# Fitting a minibinder to a SleB domain

A lone histidine stands on a loop at one edge of this site, just beyond a helical surface rich in leucine. The target is a cell wall hydrolase SleB domain-containing protein from Rhodospirillales, and the binder is a 67-residue minibinder.

Target sequence: MHDHPLSEQIDYLARTIYGEARGETDLGKQAVGWVVKNRANRGGWWGDDIVCVCVKPWQFSCWNENDPNRDKLLQVTLDDEVFAKCYSAALLVILDHCPDASVGSTHYHTRSVSPDWAKNKTPVGQIGSHLFYNDIQ

Starting binder: LEEILDKYELSTEEDLEEFEEIASEMMYAVTKGFLDGFVSNKDFKENIEILLDVDDRKYEKYEEKQQ

Predicted starting complex, target first:
């Protein structure tokens, strides 16, 4: 028995990618999607499934009630081609139809920020505007 | 895919796995076509919504057979 239908998992992941990476390439969207899936696979405080990881407070600001993009995030549909591309990335990630471009990462940040957790760490890769890390505790 | 769902007995775990693989491959084909520019946004939306709706209902059919 599954807690969430496949359609719900893809929808939540697609909206998370929309909030975090809608301007990135298809590969960049897939990499962000894989970070979410990698977190779900680790479980623990991340959450035990994709939906839980997506909506967990402090993981993705686009889901915050006071985020200026929240209304757009909640209202966008597959009629919007930008969202459709995010949905496509989510589908490929969830169904294992694309390789993990993030190389097992659970963390990423844009090149314009310098988070404390990234100090003295070497990213496993850069895709578009994002640096990915698979060695963060 | 609905016609396939009706034809599959879904009485064993093997039947369910086979159905899931077929549905997954159909979803991949539509999605790949969309990303490569061969499937319009409208056609992508319509096909994916149908495939996911049918896939979401597979467990209802499987559970009915277990009675």
């Amino acid at each position: 028995m599954h807690d969430h239908p496949l359609s719900e998992q893809i929808d939540y992941l697609a909206r998370t990618i929309y909030g975090e990476a809608r301007g990135e390439t298809d590969l960049g969207k897939q990499a962000v999607g894989w970070v979410v899936k990698n977190r779900a696979n680790r479980g623990g405080w991340w959450g035990d499934d994709i939906v839980c990881v997506c909506v967990k407070p402090w993981q993705f600001s686009c889901w915050n009630e006071n985020d200026p993009n929240r209304d757009k995030l909640l209202q966008v549909t597959l009629d919007d081609e930008v969202f459709a591309k995010c949905y496509s990335a989510a589908l490929l990630v969830i169904l294992d139809h694309c390789p993990d471009a993030s190389v097992g990462s659970t963390h990423y940040h844009t090149r314009s920020v310098s988070p404390d957790w990234a100090k003295n760490k070497t990213p496993v890769g850069q895709i578009g505007s994002h640096l990915f890390y698979n060695d963060i505790q | 895919l609905e016609e396939i769902l009706d034809k599959y007995e879904l009485s064993t775990e093997e039947d369910l796995e086979e159905f899931e693989e077929i549905a997954s491959e159909m979803m991949y084909a539509v999605t790949k076509g969309f990303l490569d520019g061969f499937v319009s946004n409208k056609d992508f939306k319509e096909n994916i919504e149908i495939l996911l709706d049918v896939d979401d209902r597979k467990y209802e059919k499987y559970e009915e057979k277990q009675q």

Every structure and outcome here is computed, and none has been tested by experiment.

The binder's second helix lays M27, Y28, T31, F34 and L35 across the target's L6, A84, K85, S88, L91, L92 and L95, while binder S24 and Y28 reach that histidine, H97. The third helix runs from the target's L78–E81 loop, past its Y87, to its L6 and S7. Replacements are always in the binder, and each trial is compared with the parent, the best design so far.

## 1. N41H

With N41H, the design ranks about level with the parent, which stays. Like the asparagine, this third-helix histidine hydrogen-bonds to the backbone of target L78 and rests against E81. It also reaches target D79, to no evident benefit.

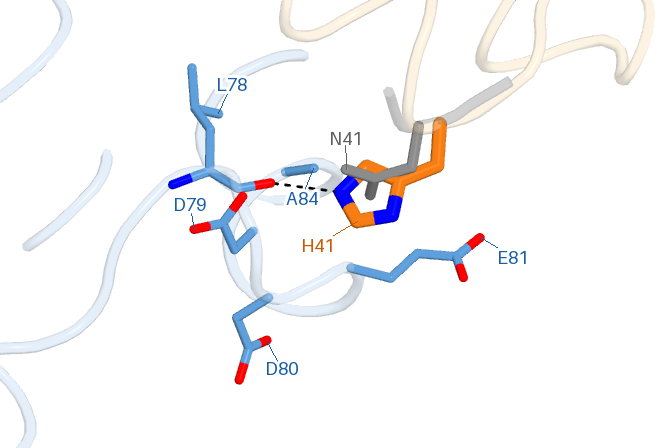
N41H beside target L78, D79 and E81, with the old side chain gray, the new one orange and target residues blue. Throughout, dashed lines are the polar contacts of just the one model drawn; the text follows the consensus of the predictions, so the two can differ.

## 2. E49K/L52D/E63R

The modelled interface deteriorates sharply with E49K/L52D/E63R. Binder L52 lay among target L6, S7, I10 and Y87, whereas aspartate keeps only S7. K49 gives up a faint contact with target L78, and position 63 makes no steady contact either way. A carboxylate in a largely nonpolar patch is the likeliest cost, though it is not tested alone.

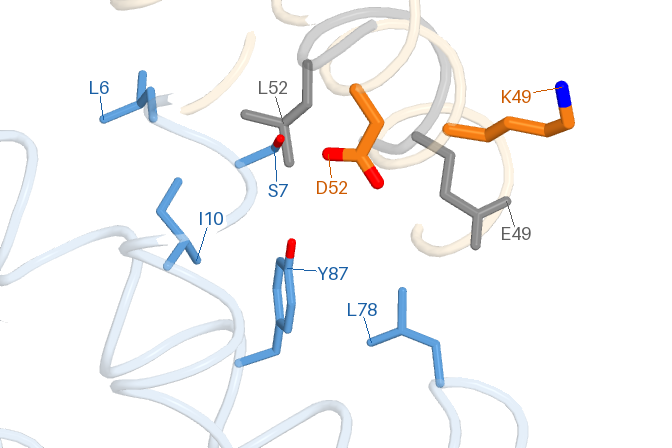
L52D and E49K with target L6, S7, I10, L78 and Y87.

## 3. N41R/F44I/L52H

N41R/F44I/L52H ranks far lower, and no reliable complex emerges. All three replacements disturb third-helix contacts: N41 with the target's L78 backbone, F44 with target A84 and S88, and L52 with the patch around target I10. The blame cannot be divided among them.

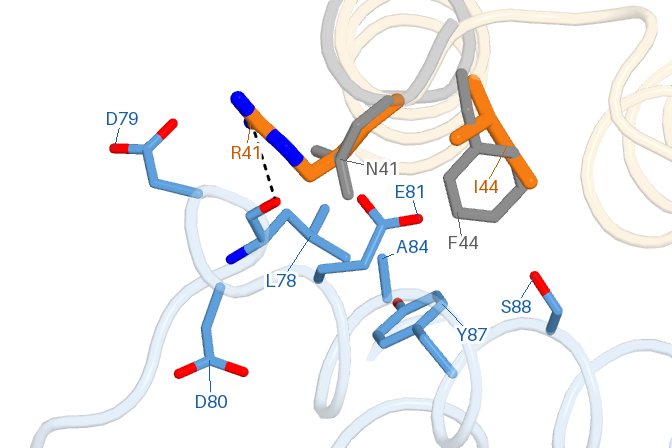
N41R and F44I near target L78, E81, A84 and S88.

## 4. K32Q/L52V/E63R

K32Q/L52V/E63R improves the modelled interface and becomes the parent. Of the leucine's partners, valine retains only target S7, but nearby binder D55 now meets target L6, and binder D56 adds a hydrogen bond to the S7 backbone. Q32 grazes target L92, while R63 stays clear. Perhaps the smaller residue lets this end of the helix settle, although valine's share is not isolated.

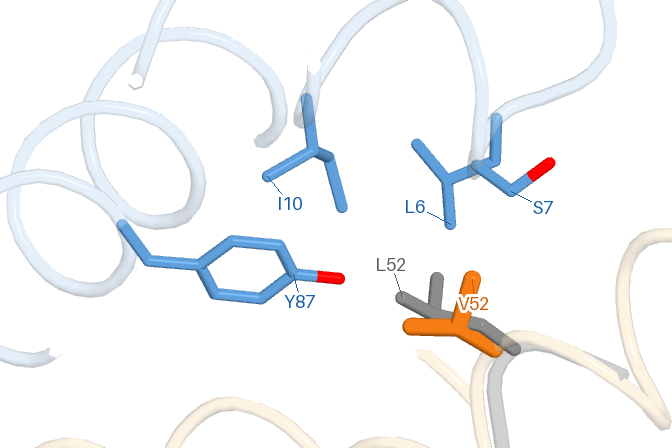
L52V with target L6, S7, I10 and Y87.

## 5. T31Y/K45N/Y59N

T31Y/K45N/Y59N ranks much lower, leaving the binder's placement uncertain. T31 sat against target S88, L91 and L92, where a tyrosine may simply be too large. The other replacements remove K45's salt bridge to target D79 and the Y59 ring that touched target H2, so several explanations remain open.

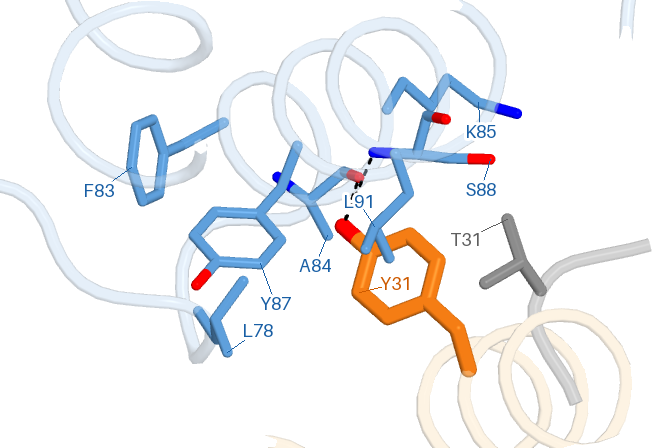
T31Y amid target residues including Y87, S88 and L91.

## 6. Y28T/Q32N/R63H

The modelled interface deteriorates under Y28T/Q32N/R63H. Threonine hydrogen-bonds to target H97 but loses the tyrosine's contact with L92. N32 still only brushes target L92, and H63 just reaches target M1. Binder S24 also loses its bonds to H97, and M27 its contact with target L95, suggesting that this edge loosens.

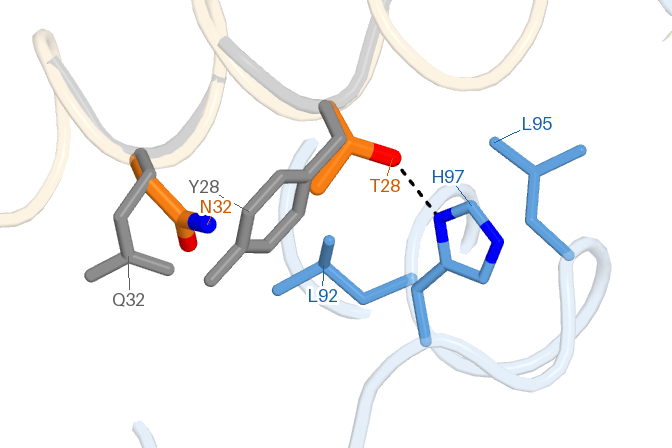
Y28T and Q32N near target L92, L95 and H97.

## 7. K45Y

K45Y alone sends the design far lower in rank. Lysine lies along target L78 and D79 and forms a salt bridge with the aspartate. Tyrosine keeps only the L78 contact. New contacts from binder F34, N41 and F44 do not compensate, and others are lost at S24 and T31. I infer that the charge pair helps seat the binder.

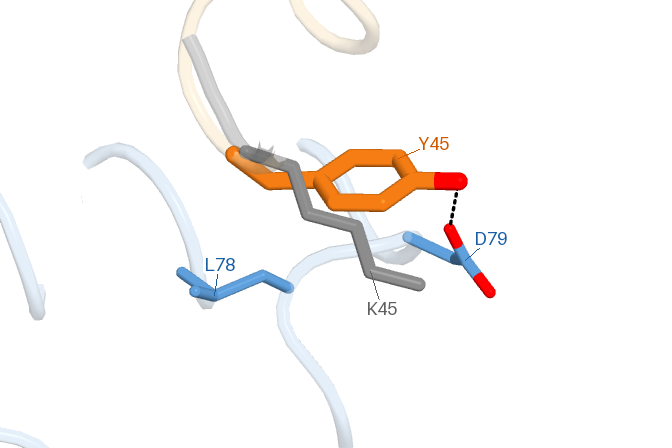
K45Y beside target L78 and D79.

## 8. Y28Q

Y28Q leaves the ranking essentially unchanged, and the parent is retained. Glutamine stays against target H97 but lets go of L92. The ring therefore seems dispensable, and losing that L92 contact probably does not by itself explain trial 6.

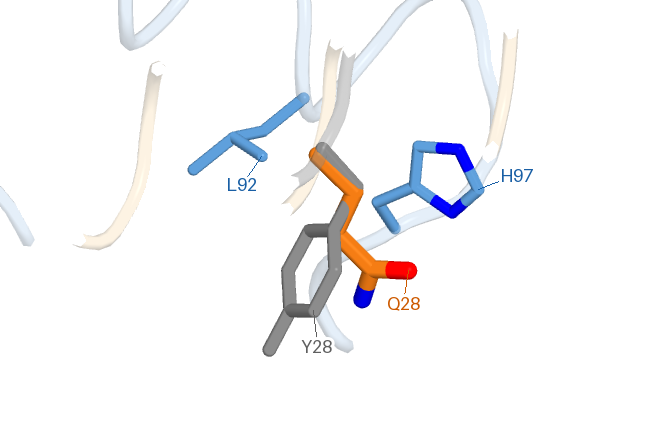
Y28Q with target L92 and H97.

## 9. D55F

The modelled interface improves with D55F, which is carried forward. Both residues touch target L6, so the likely gain is chemical: a nonpolar ring suits a leucine better than a carboxylate does. The improvement comes despite losing binder S24's backbone hydrogen bond with target H97 and binder Y59's contact with target H2.

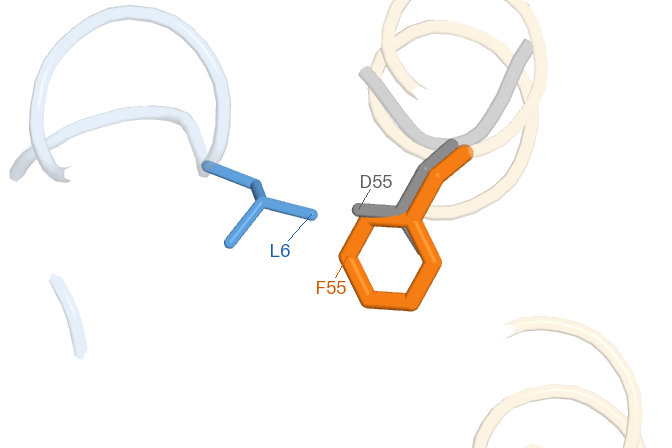
D55F next to target L6.

## 10. S24D/V52L/F55Y

S24D/V52L/F55Y ranks lower than the parent. D24 hydrogen-bonds to target H97, which the serine now only skims, and Y55 keeps the contact with target L6. In this parent, V52 already reaches target L6, S7 and I10. Leucine adds Y87, but binder I48 loses that same residue, so the extra bulk may merely displace a neighbour.

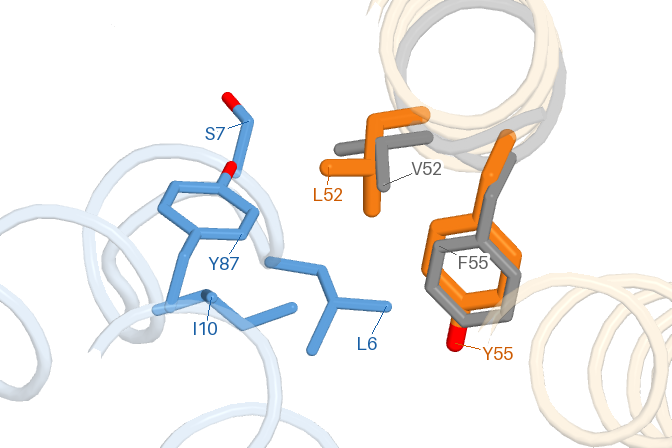
V52L and F55Y with target L6, S7, I10 and Y87.

## 11. N41K/F44S/D56L

N41K/F44S/D56L falls far lower, with no dependable binding arrangement. Serine removes the ring that lay against target A84 and Y87, and lysine replaces the amide bonded to target L78. Leucine's side chain cannot reproduce D56's hydrogen bonds to the target's L6 and S7 backbone and S7 side chain. Any of these could matter.

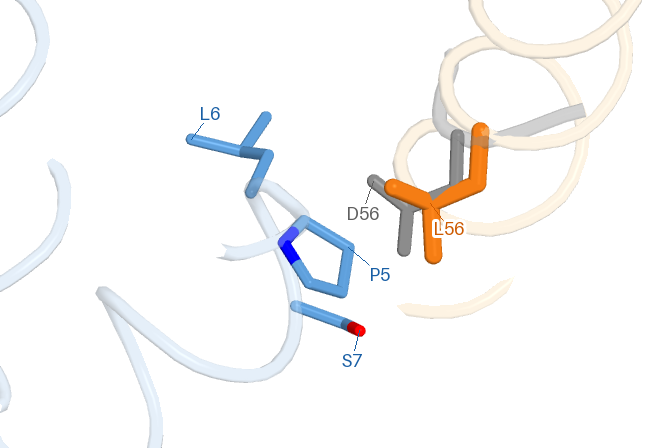
D56L near target P5, L6 and S7, with the variant laid onto the parent's pose.

## 12. F34Y/V52L/Y59D

With F34Y/V52L/Y59D, the modelled interface deteriorates. Y34 keeps the phenylalanine's contacts with target A84 and K85, and D59 loses a marginal one with target H2. Leucine at 52 again reaches target Y87, and this time both binder F44 and I48 lose it. The repetition suggests crowding, though other replacements accompany leucine both times.

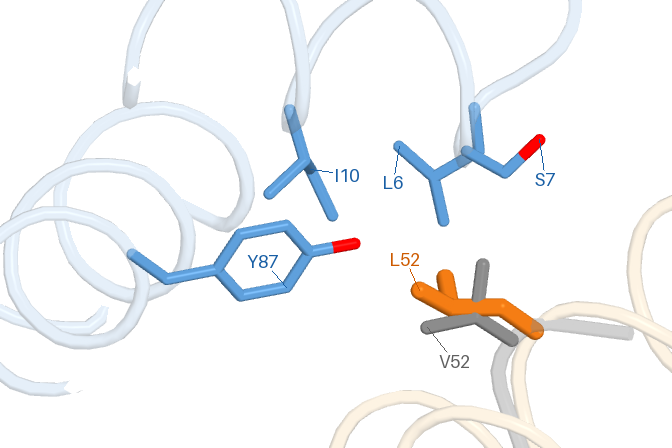
V52L among target L6, S7, I10 and Y87.

## 13. S11D/I50A/Y59K

S11D/I50A/Y59K ranks higher and takes over as the parent. Neither loop position 11 nor third-helix position 50 holds a steady target contact before or after, and K59 drops the tyrosine's slight touch on target H2. Binder S24 regains its backbone bond with target H97, and D56 now also rests against target L6. The effect looks indirect, and the contacts do not identify its source.

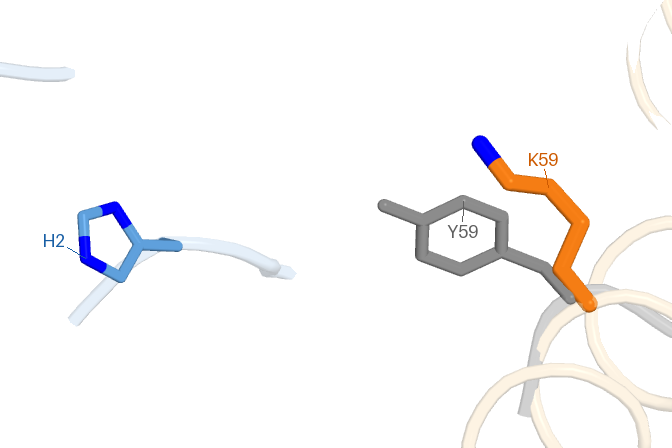
Y59K and target H2.

## 14. E64R

E64R makes no appreciable difference to the ranking and is not kept. Neither side chain, near the end of the third helix, steadily touches the target, which probably explains why reversing the charge matters so little.

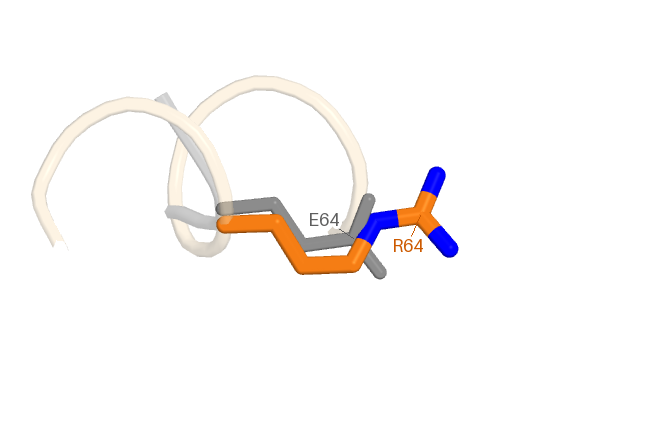
E64R, with no target residue close enough to draw.

## 15. S24V

The modelled interface holds steady with S24V, so the parent stands. Valine trades the serine's hydrogen bonds with target H97 for nonpolar contact with L95, while binder E25 takes over bonding to the histidine. This edge apparently accepts more than one arrangement.

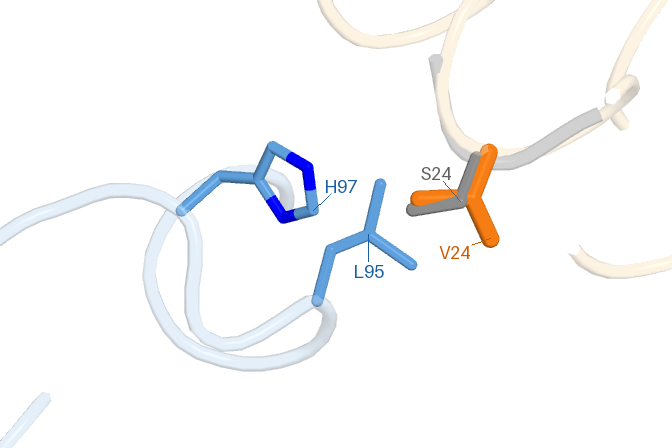
S24V with target L95 and H97.

## 16. E49S/F55M/D56E

E49S/F55M/D56E ranks lower. S49 makes only glancing contact with target L78, as does M55 with target L6, where both predecessors sat firmly. Glutamate at 56 still hydrogen-bonds to target S7 but loses the backbone bonds to L6 and S7 and the contact with P5. Its extra methylene may spoil the geometry, though all three positions give something up.

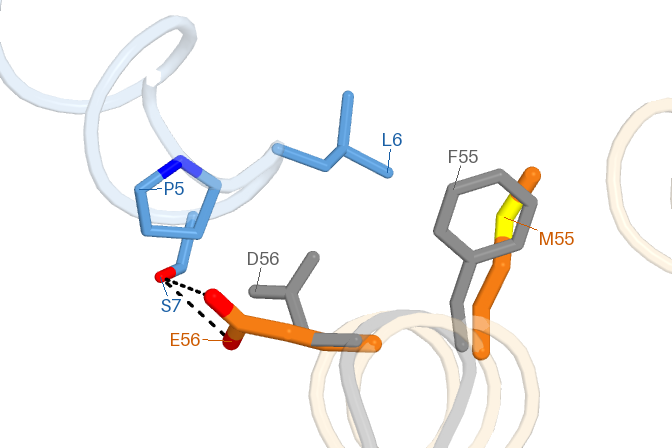
D56E and F55M beside target P5, L6 and S7.

## What this target wants

The best design is the parent from trial 13, which ranks far higher than the start and has a confidently predicted interface. It carries S11D/K32Q/I50A/L52V/D55F/Y59K/E63R.

Final binder: LEEILDKYELDTEEDLEEFEEIASEMMYAVTQGFLDGFVSNKDFKENIEALVDVFDRKKEKYREKQQ

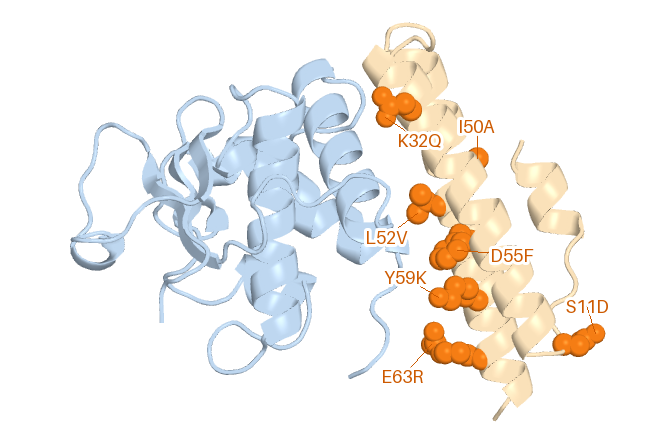
The final complex, with the target pale blue, the binder pale orange and side chains that differ from the start as orange spheres.

The predictions favor a mostly nonpolar centre with a polar anchor at each end of the third helix's contact surface. At one end, binder K45 pairs with target D79, while asparagine or histidine at 41 bonds to the L78 backbone. At the other, the short carboxylate of binder D56 bonds to the target's L6 and S7 backbone. Beside it, the models prefer phenylalanine to aspartate at 55, against target L6, and the best designs have a compact valine at 52.

In the centre, binder F44 and I48 lie against target Y87, and M27, T31, F34 and L35 cover the neighbouring helical surface. None of these is replaced alone, so their individual worth is uncertain. The H97 edge is more forgiving, accepting valine at binder position 24 or glutamine at 28.

The clearest thing to avoid is trading K45 for tyrosine. On the weaker evidence of combined replacements, the predictions also disfavor bulk at 31, loss of the ring at 44, long basic residues at 41, polar or larger residues at 52, and leucine or glutamate at 56.